The binder, an 85-residue minibinder, covered a surface of helices and loops on a serine hydrolase domain-containing protein from Sordariomycetes. This surface comprised a helical stretch mixing charged and nonpolar side chains, a largely hydrophobic loop, and a segment near the target's C-terminus.

Target sequence: MPPTKAILCLHGGGTSGNIFRMQLAKIRLQLKDEFEFVFMDAPYPADAGPGILPIFAAAAPFFGWFGGSSADIDGRLETINTSVRAAIEGWAASRTTLATIVGILAFSEGALAASMLLWQQERGRLPWLPVVRFAVLISCFFPDQAAAYMAADEAATGHERTLIRVPTLHLHGRQDFALARMRKLVSERCDPDTARVVDFNGEQKAIETLLQVDGDNKLMILLGFALTASPM

Starting binder sequence: MKNLDDFKELYNDFKGMSAEQLKAFLEKISPNPKEEIKEYKKVGLDLDKLTDEEFVVFFAAYLENASTKTHEEIKEAYEKYLKEQ

Structure prediction before any mutation:
């Protein structure tokens, strides 16, 4: 039976939708009866990210969400919004199933993009963005520039700090140099009643750890969260 | 034919990659990659001698089965799928 649910997948900086599809091969296999996986390329050309070469040299070109600098959040966010909208609408127009997007699965720079999309939606923006039932945010660091942009926007509109209330699952590597910034995102921007954090032994650059034999515990946690957060 | 359909999906994900690239990927995802290569040699599968196409078939069989099957069982799956290509 074709799945009726889809997950929008947002790759890390310096990679691509095709690379992310390969990196998620075990997750896609385990969930193939439950979810369709929707991939897109981020809007900006980029150099290969950490750990991408030489494995994925033949899969160039590579892309990024924020144009190589998170300091340009405001202009980059508008471009991200437009690019994600186009990807969703293009998928909806050409899809061979009746699936609807019910979740987001995102890594690193892509997870920051996902977080900011959900934040904008909580503020009553982006009416074209599907209201998802869950988001899985892998190694999402939260740079000061993004935090400052969000705070300034809230101050300018007279609103209190906006929390992401959609159920979120956050995967953090204990040895990741950005761990404090990943925790900052959760503590400052995620509703504690709907956010869950799983720490694992490792660092963010090894997204392929989801394919490792000893990564099956992480895979089972992701599967359990995705299935319970989007029952039919 | 669910096992064949699963294999075809994985094969299509990785076709076009070289044996050298796939071996590097295996080394990143295996918890003990040098021992993996030795264990496959013990059951008669020398991963260093596979062509690009053969390695894609092996890699798909590996990803499909590695969490639940022995090295011999994965080799048998590889041989079955290789003949069906």
């Amino acid at each position: 039976m074709p799945p009726t649910k889809a997950i929008l997948c947002l790759h890390g900086g310096g990679t691509s939708g095709n690379i992310f599809r390969m990196q998620l091969a075990k997750i896609r296999l385990q969930l193939k009866d439950e979810f369709e996986f929707v991939f897109m390329d981020a809007p900006y050309p980029a150099d290969a990210g950490p750990g991408i070469l030489p494995i994925f040299a033949a899969a160039a070109p590579f892309f990024g969400w924020f144009g190589g600098s998170s300091a340009d959040i405001d202009g980059r966010l508008e471009t991200i919004n437009t690019s994600v909208r186009a990807a969703i609408e293009g998928w909806a127009a050409s899809r061979t199933t009746l699936a609807t997007i019910v979740g987001i699965l995102a890594f690193s720079e892509g997870a920051l993009a996902a977080s900011m999309l959900l934040w904008q939606q909580e503020r009553g923006r982006l009416p074209w963005l599907p209201v998802v039932r869950f988001a899985v945010l892998i190694s999402c660091f939260f740079p000061d520039q993004a935090a400052a942009y969000m705070a300034a926007d809230e101050a300018a509109t007279g609103h209190e700090r906006t929390l992401i209330r959609v159920p979120t699952l956050h995967l953090h590597g204990r040895q990741d140099f950005a761990l404090a910034r990943m925790r900052k995102l959760v503590s400052e921007r995620c509703d504690p009643d709907t956010a869950r954090v799983v720490d694992f032994n490792g660092e963010q650059k090894a997204i392929e750890t989801l394919l490792q034999v000893d990564g099956d515990n992480k895979l089972m946690i992701l599967l359990g969260f995705a299935l319970t957060a989007s029952p039919m | 034919m669910k096992n064949l359909d699963d294999f075809k999906e994985l094969y299509n994900d990785f076709k076009g990659m070289s044996a050298e690239q796939l071996k590097a990927f295996l080394e990143k995802i295996s918890p003990n990659p040098k021992e993996e290569i030795k264990e496959y040699k013990k059951v008669g599968l020398d991963l260093d001698k596979l062509t690009d196409e053969e390695f894609v078939v092996f890699f798909a069989a590996y990803l499909e089965n590695a969490s639940t099957k022995t090295h011999e069982e994965i080799k048998e799956a590889y041989e079955k799928y290789l003949k069906e290509q």

At the start, binder helix 1 lay along the target's helical stretch from R21 to D33, while helix 2 met the target loop bearing I55 and F56 and the segment around target E208. All structures and outcomes described here came from computation, not from experiment. Each trial made one or more substitutions in the parent sequence, meaning the best design up to that point, and was ranked against it.

## Trial 1: F14W

The substitution F14W, in binder helix 1, ranked worse than the parent sequence. Phenylalanine had rested against target M22 and A25, whereas tryptophan kept only M22. The larger ring may have fitted this site poorly, and a new contact between binder A24 and target I55 did not compensate.

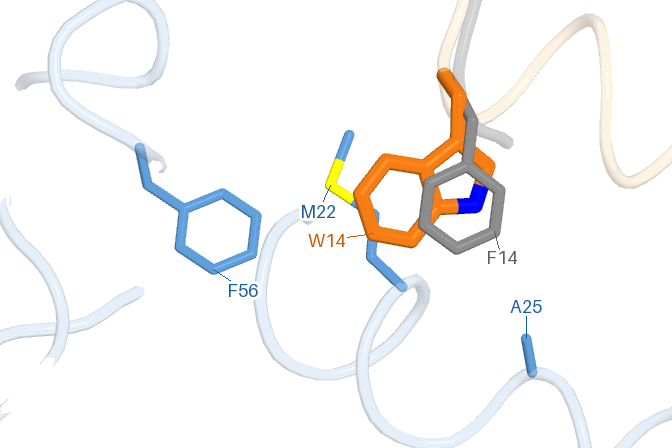
Binder substitution F14W, with the old side chain in gray, the new one in orange, and target M22, A25 and F56 in blue. In every panel, a dashed line is a polar contact in that particular model; the text follows the consensus of the predictions, so the two can differ.

## Trial 2: M17Q

With M17Q, in the loop between binder helices 1 and 2, the design ranked worse. Methionine had nestled among target M22, I55 and F56, but glutamine only grazed these residues and A58. A polar amide was probably a poor replacement for the thioether in such hydrophobic surroundings.

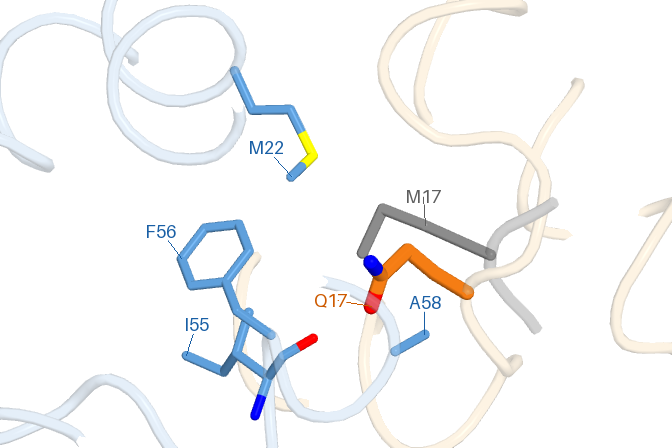
Binder M17Q beside target M22, I55, F56 and A58.

## Trial 3: D6I

D6I, in binder helix 1, ranked far worse. Aspartate had lain against target L29 and formed a salt bridge with target K32. The variant could not be placed reliably on the target, so its contacts were unknown. Loss of the charge pairing was a plausible cause, even though isoleucine might have seemed a natural partner for leucine.

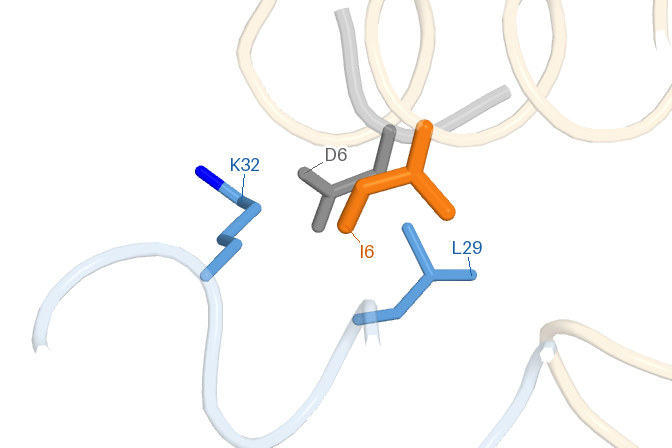
Binder D6I with target L29 and K32.

## Trial 4: K28I

The helix 2 substitution K28I ranked worse. The binder's lysine had donated a hydrogen bond to the backbone of target G51 and leaned on target I55. No dependable binding arrangement emerged for the variant. Isoleucine retains nonpolar surface but lacks lysine's reach and polar tip, either of which may have mattered.

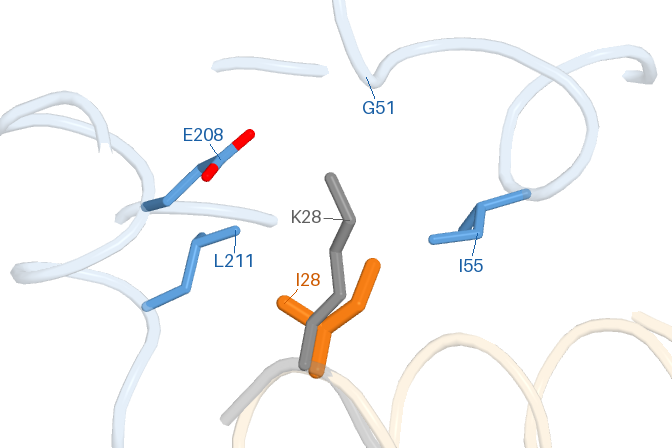
Binder K28I with target G51, I55, E208 and L211.

## Trial 5: D13R

Reversing a charge in binder helix 1 with D13R gave a design that ranked far worse. Aspartate had formed salt bridges with target R21 and R28, and without it the binder's position was uncertain. An arginine facing these arginines would be expected to turn attraction into repulsion.

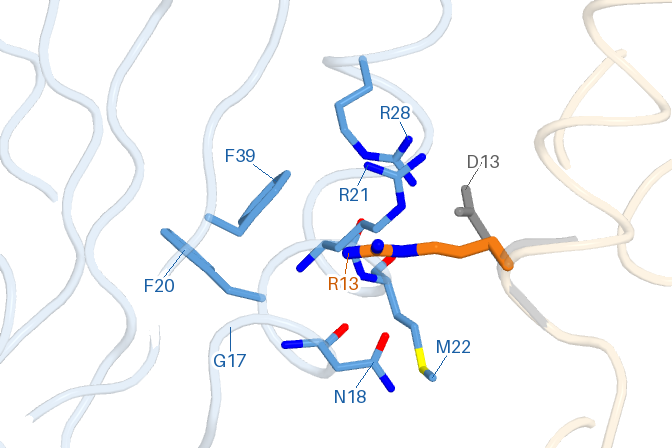
The binder's D13R variant overlaid on the parent's pose, with target residues including R21, M22 and R28.

## Trial 6: Q21N

Q21N, in binder helix 2, ranked better and entered the parent sequence. Glutamine had hydrogen-bonded to the backbone of target I55. Asparagine bonded instead to the backbone of target P54 and lay against I55, which binder A24 now touched as well. Shortening the side chain by a methylene while keeping its amide seemed to let the helix settle more closely on the target loop.

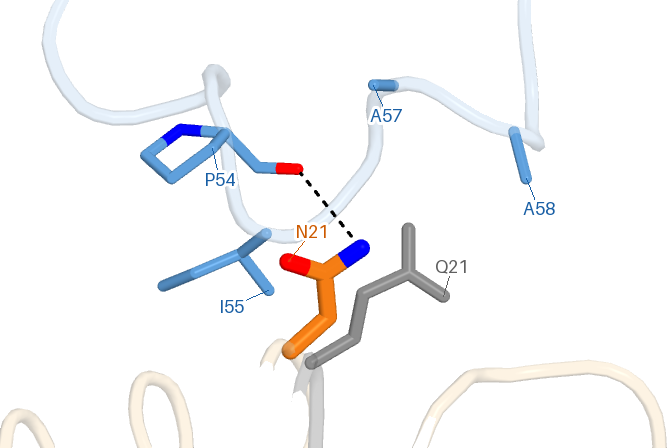
Binder Q21N beside target P54, I55, A57 and A58.

## Trial 7: I29S

I29S, in binder helix 2, left the ranking about the same and was not retained. Isoleucine had packed against target L211, while serine made only glancing contact with target L211 and Q212. This hydrophobic contact therefore appeared to contribute little.

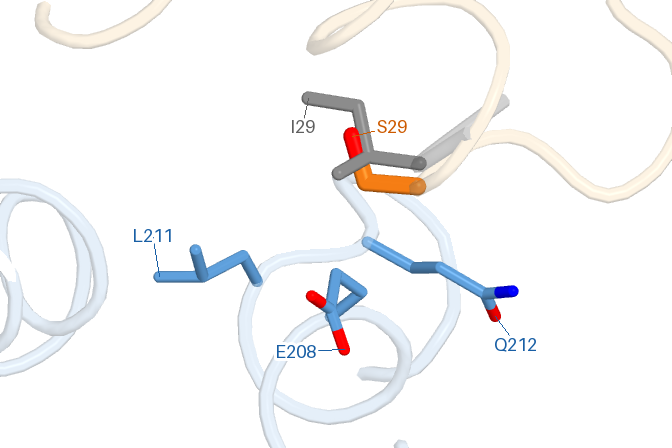
Binder I29S with target E208, L211 and Q212.

## Trial 8: N21D and Y62M

Together, N21D in binder helix 2 and Y62M in helix 4 ranked worse. Aspartate stayed against target I55 but lost the hydrogen bond to the target P54 backbone. Methionine preserved tyrosine's contact with target V213, and elsewhere binder L10 parted from target A25. Unlike an amide, a carboxylate cannot donate a hydrogen bond to a backbone carbonyl. That could explain the decline, although neither substitution was tested alone.

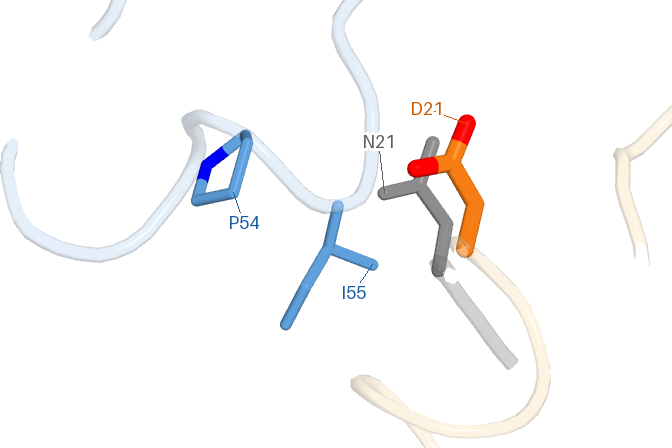
Binder N21D beside target P54 and I55.

## Trial 9: F14M and K28N

The design carrying F14M in helix 1 and K28N in helix 2 ranked far worse. In the parent sequence, binder F14 contacted target M22 and A25, and binder K28 now lay against target E208, near the like charge of target K205. The variant yielded no trustworthy placement. Losing the aromatic ring, the long basic side chain or both may have been responsible.

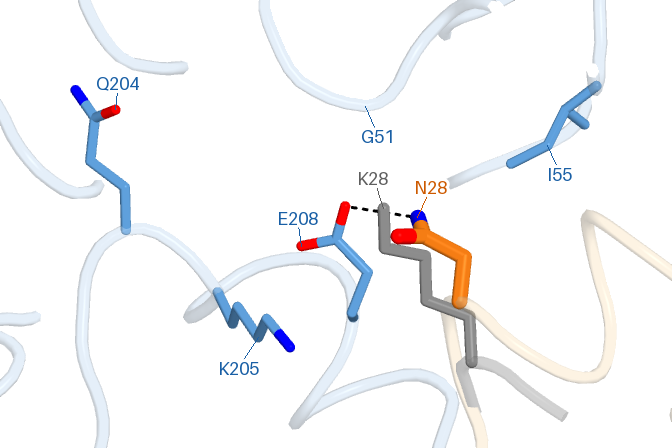
Binder K28N with target G51, I55, Q204, K205 and E208.

## Trial 10: M17E

M17E, in the binder loop after helix 1, ranked far worse. Methionine had been in contact with target I55 and F56, and the glutamate variant could not be positioned with confidence. Taken with M17Q, this suggested a need for a nonpolar side chain: a neutral amide was unfavorable, and a charge would be costlier still to shield from water.

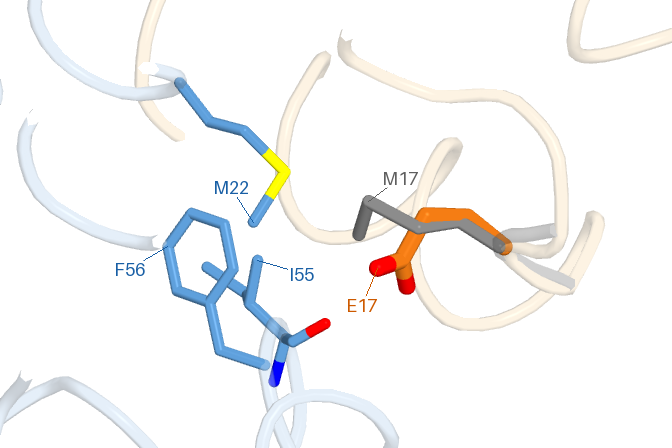
Binder M17E with target M22, I55 and F56.

## Trial 11: D13E and L63F

Combining D13E in binder helix 1 with L63F in helix 4 produced a design that ranked worse. Glutamate kept the salt bridge to target R28 and touched target M22, but no longer paired with target R21. Phenylalanine pressed against target A25 and K26, which leucine had scarcely reached. Binder L10 also gained contact with target L29, while binder F14 lost target A25. The longer acid may have matched the arginines less well, or the new ring may have displaced helix 1, but the trial could not separate these effects.

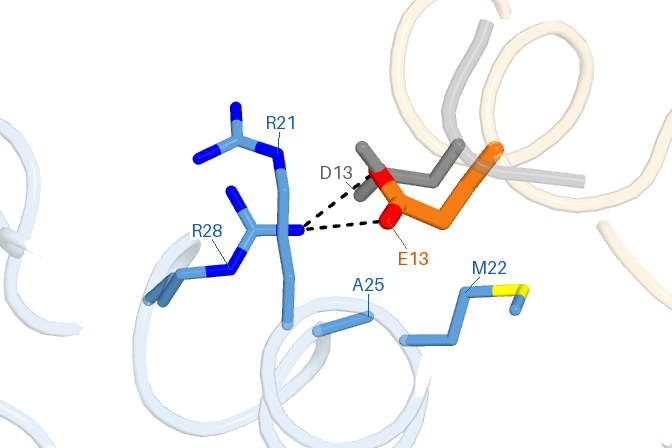
Binder D13E with target R21, M22, A25 and R28.

## Trial 12: F14Y and A24L

F14Y in binder helix 1, paired with A24L in helix 2, ranked better, and both were carried forward. Tyrosine preserved the ring's contacts with target M22 and A25 and added a hydrogen bond to the M22 backbone. Leucine covered target P54 as well as I55, where alanine had reached only I55. Elsewhere, binder F25 gained contact with target E208 and binder L10 lost target A25. Both the added hydroxyl and the larger nonpolar side chain were plausible contributors, and neither could be credited separately.

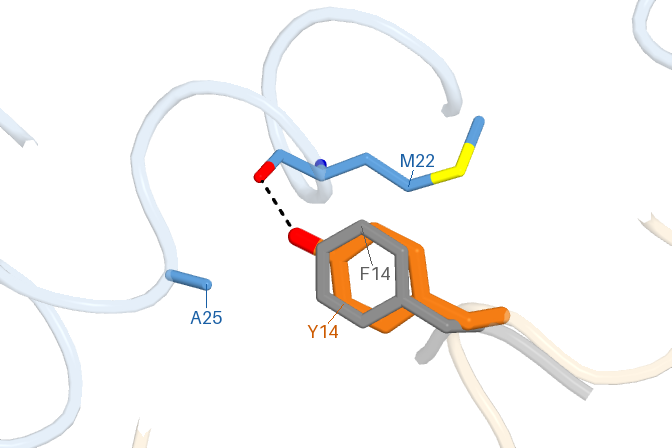
Binder F14Y beside target M22 and A25.

## Trial 13: E36K and F55Y

With E36K in binder helix 3 and F55Y in helix 4, the design ranked about level with the parent sequence, which was kept. Neither original residue had contacted the target consistently. Lysine formed a salt bridge with target D214, while tyrosine found no lasting partner. The contacts did not explain why the new pairing brought no gain.

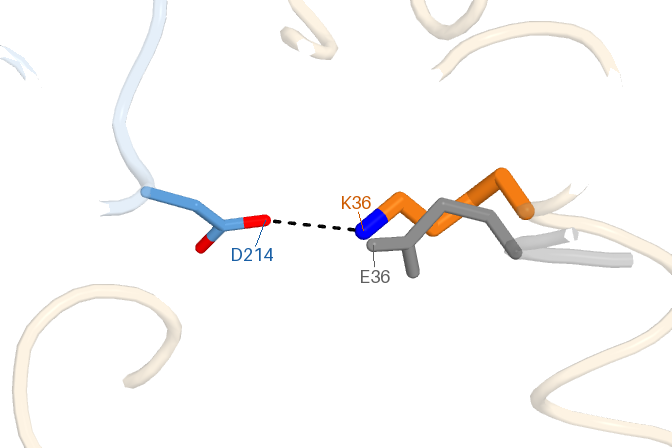
Binder E36K with target D214.

## Trial 14: E84A

E84A, in binder helix 5, ranked about the same and was not adopted. Neither side chain engaged the target steadily. Elsewhere, binder E9 gained a salt bridge with target K32, and binder F25 and I29 lost contact with target E208. These shifts were either minor or offset one another.

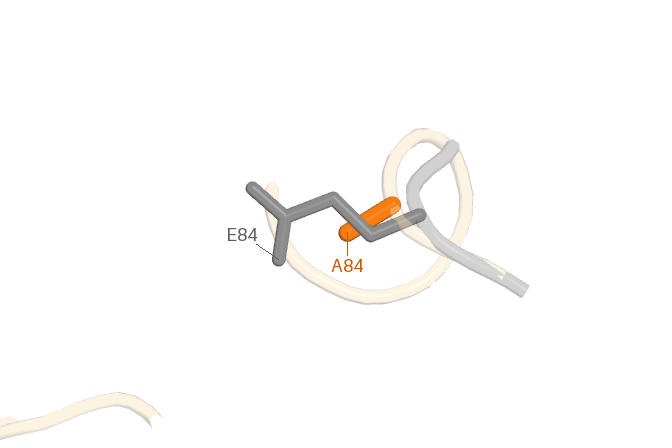
Binder E84A, with no target residue near enough to be drawn.

## Trial 15: E36K

On its own, E36K in binder helix 3 made no appreciable difference to the ranking, and the parent sequence stood. Lysine again paired with target D214, where glutamate had made no steady contact. The attraction may have been balanced by the cost of ordering a flexible side chain and partly desolvating the charges.

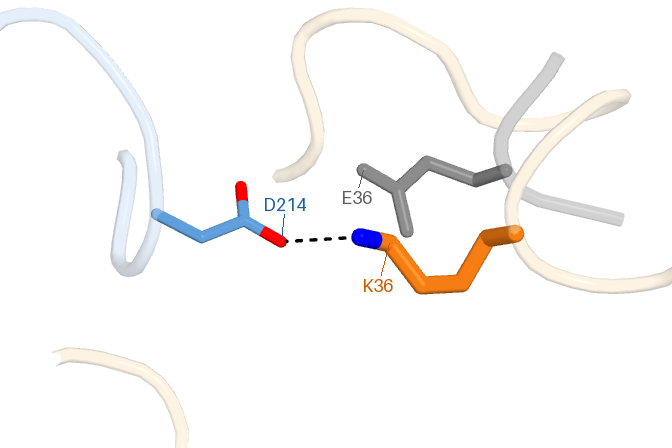
The lone binder substitution E36K beside target D214.

## Trial 16: P31K and K34E

P31K, in the binder loop after helix 2, and K34E, in helix 3, together ranked on a par with the parent sequence and were not kept. Lysine at position 31 lay against target D214 as proline had, without forming a salt bridge. Binder position 34 had no persistent target contact before or after. Binder F25 and I29 again lost target E208 without evident cost, suggesting that this packing was dispensable.

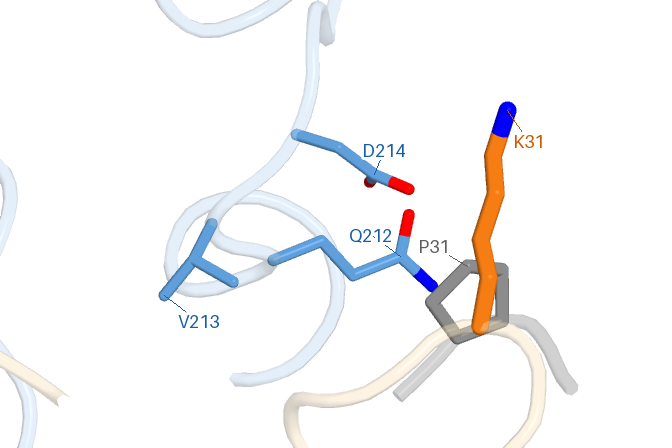
Binder P31K with target Q212, V213 and D214.

## Trial 17: E20K

The charge reversal E20K, in binder helix 2, ranked about the same, leaving the parent sequence unchanged. Although the position adjoined binder N21, neither glutamate nor lysine held a contact with the target, which probably accounted for the tolerance.

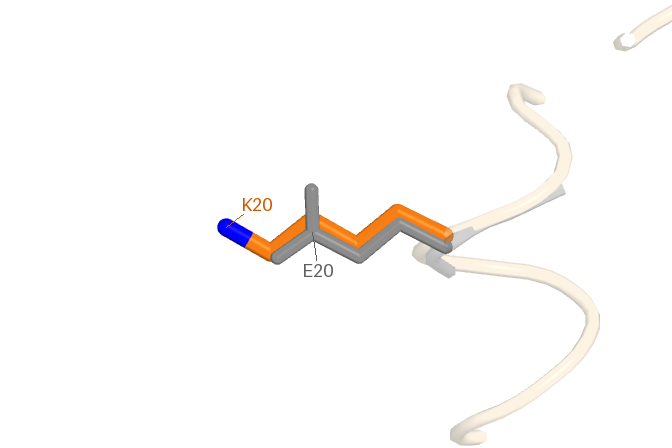
Binder E20K, with no target residue within drawing range.

## Trial 18: E64I

E64I, in binder helix 4, ranked better and was retained. Glutamate had only brushed target L29, whereas isoleucine packed against it. Giving this leucine a nonpolar neighbor in place of a charged one probably outweighed the accompanying loss of contact between binder Y14 and target A25.

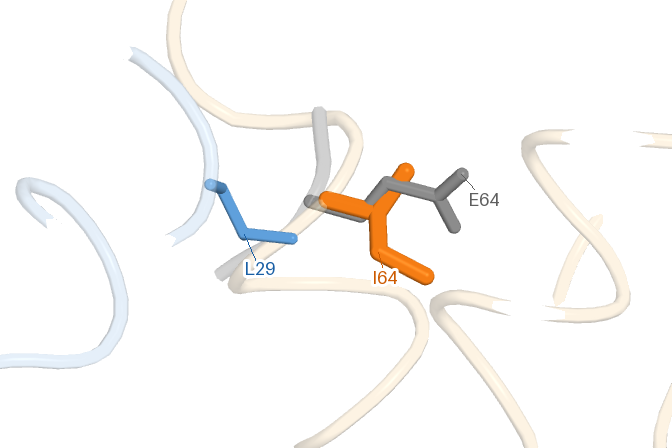
Binder E64I beside target L29.

## The final design and the target's preferences

The best design overall came from trial 18 and carried F14Y, Q21N, A24L and E64I. It ranked far better than the starting design, and its interface was predicted with confidence.

Final binder sequence: MKNLDDFKELYNDYKGMSAENLKLFLEKISPNPKEEIKEYKKVGLDLDKLTDEEFVVFFAAYLINASTKTHEEIKEAYEKYLKEQ

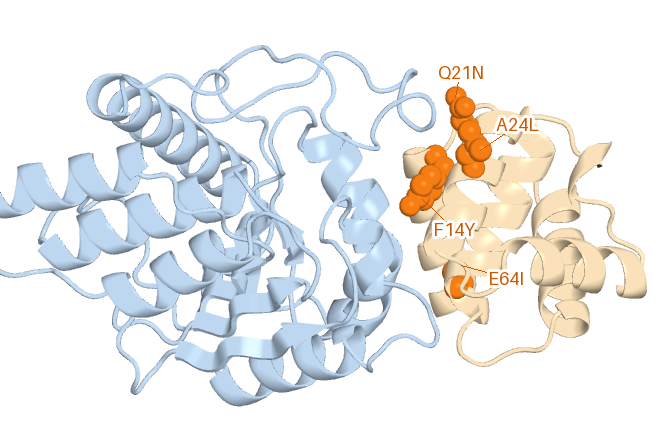
The whole final complex, with the target in pale blue, the binder in pale orange and the side chains that differ from the start as orange spheres.

Along the target's helical stretch, the predictions favored acidic binder residues opposite basic ones: D6 facing target K32, and D13 facing target R21 and R28. They also favored a nonpolar side chain at binder position 64, against target L29. At binder position 14, a single aromatic ring suited target M22, with tyrosine present in the best design.

At the target's hydrophobic loop, the predictions favored methionine at binder position 17, against target I55 and F56, and a short hydrogen-bond donor at position 21, for the target P54 backbone. They supported keeping lysine at binder position 28, and leucine at position 24, although the latter was tested only alongside F14Y.

The predictions argued against removing or reversing the acidic charges at binder positions 6 and 13, a polar or charged residue at 17, tryptophan at 14 and isoleucine at 28. N21D, D13E, F14M and K28N warranted caution, but each ranked worse only as part of a pair. Changes facing target L211 to D214, or lying away from the interface, made little difference to predicted binding.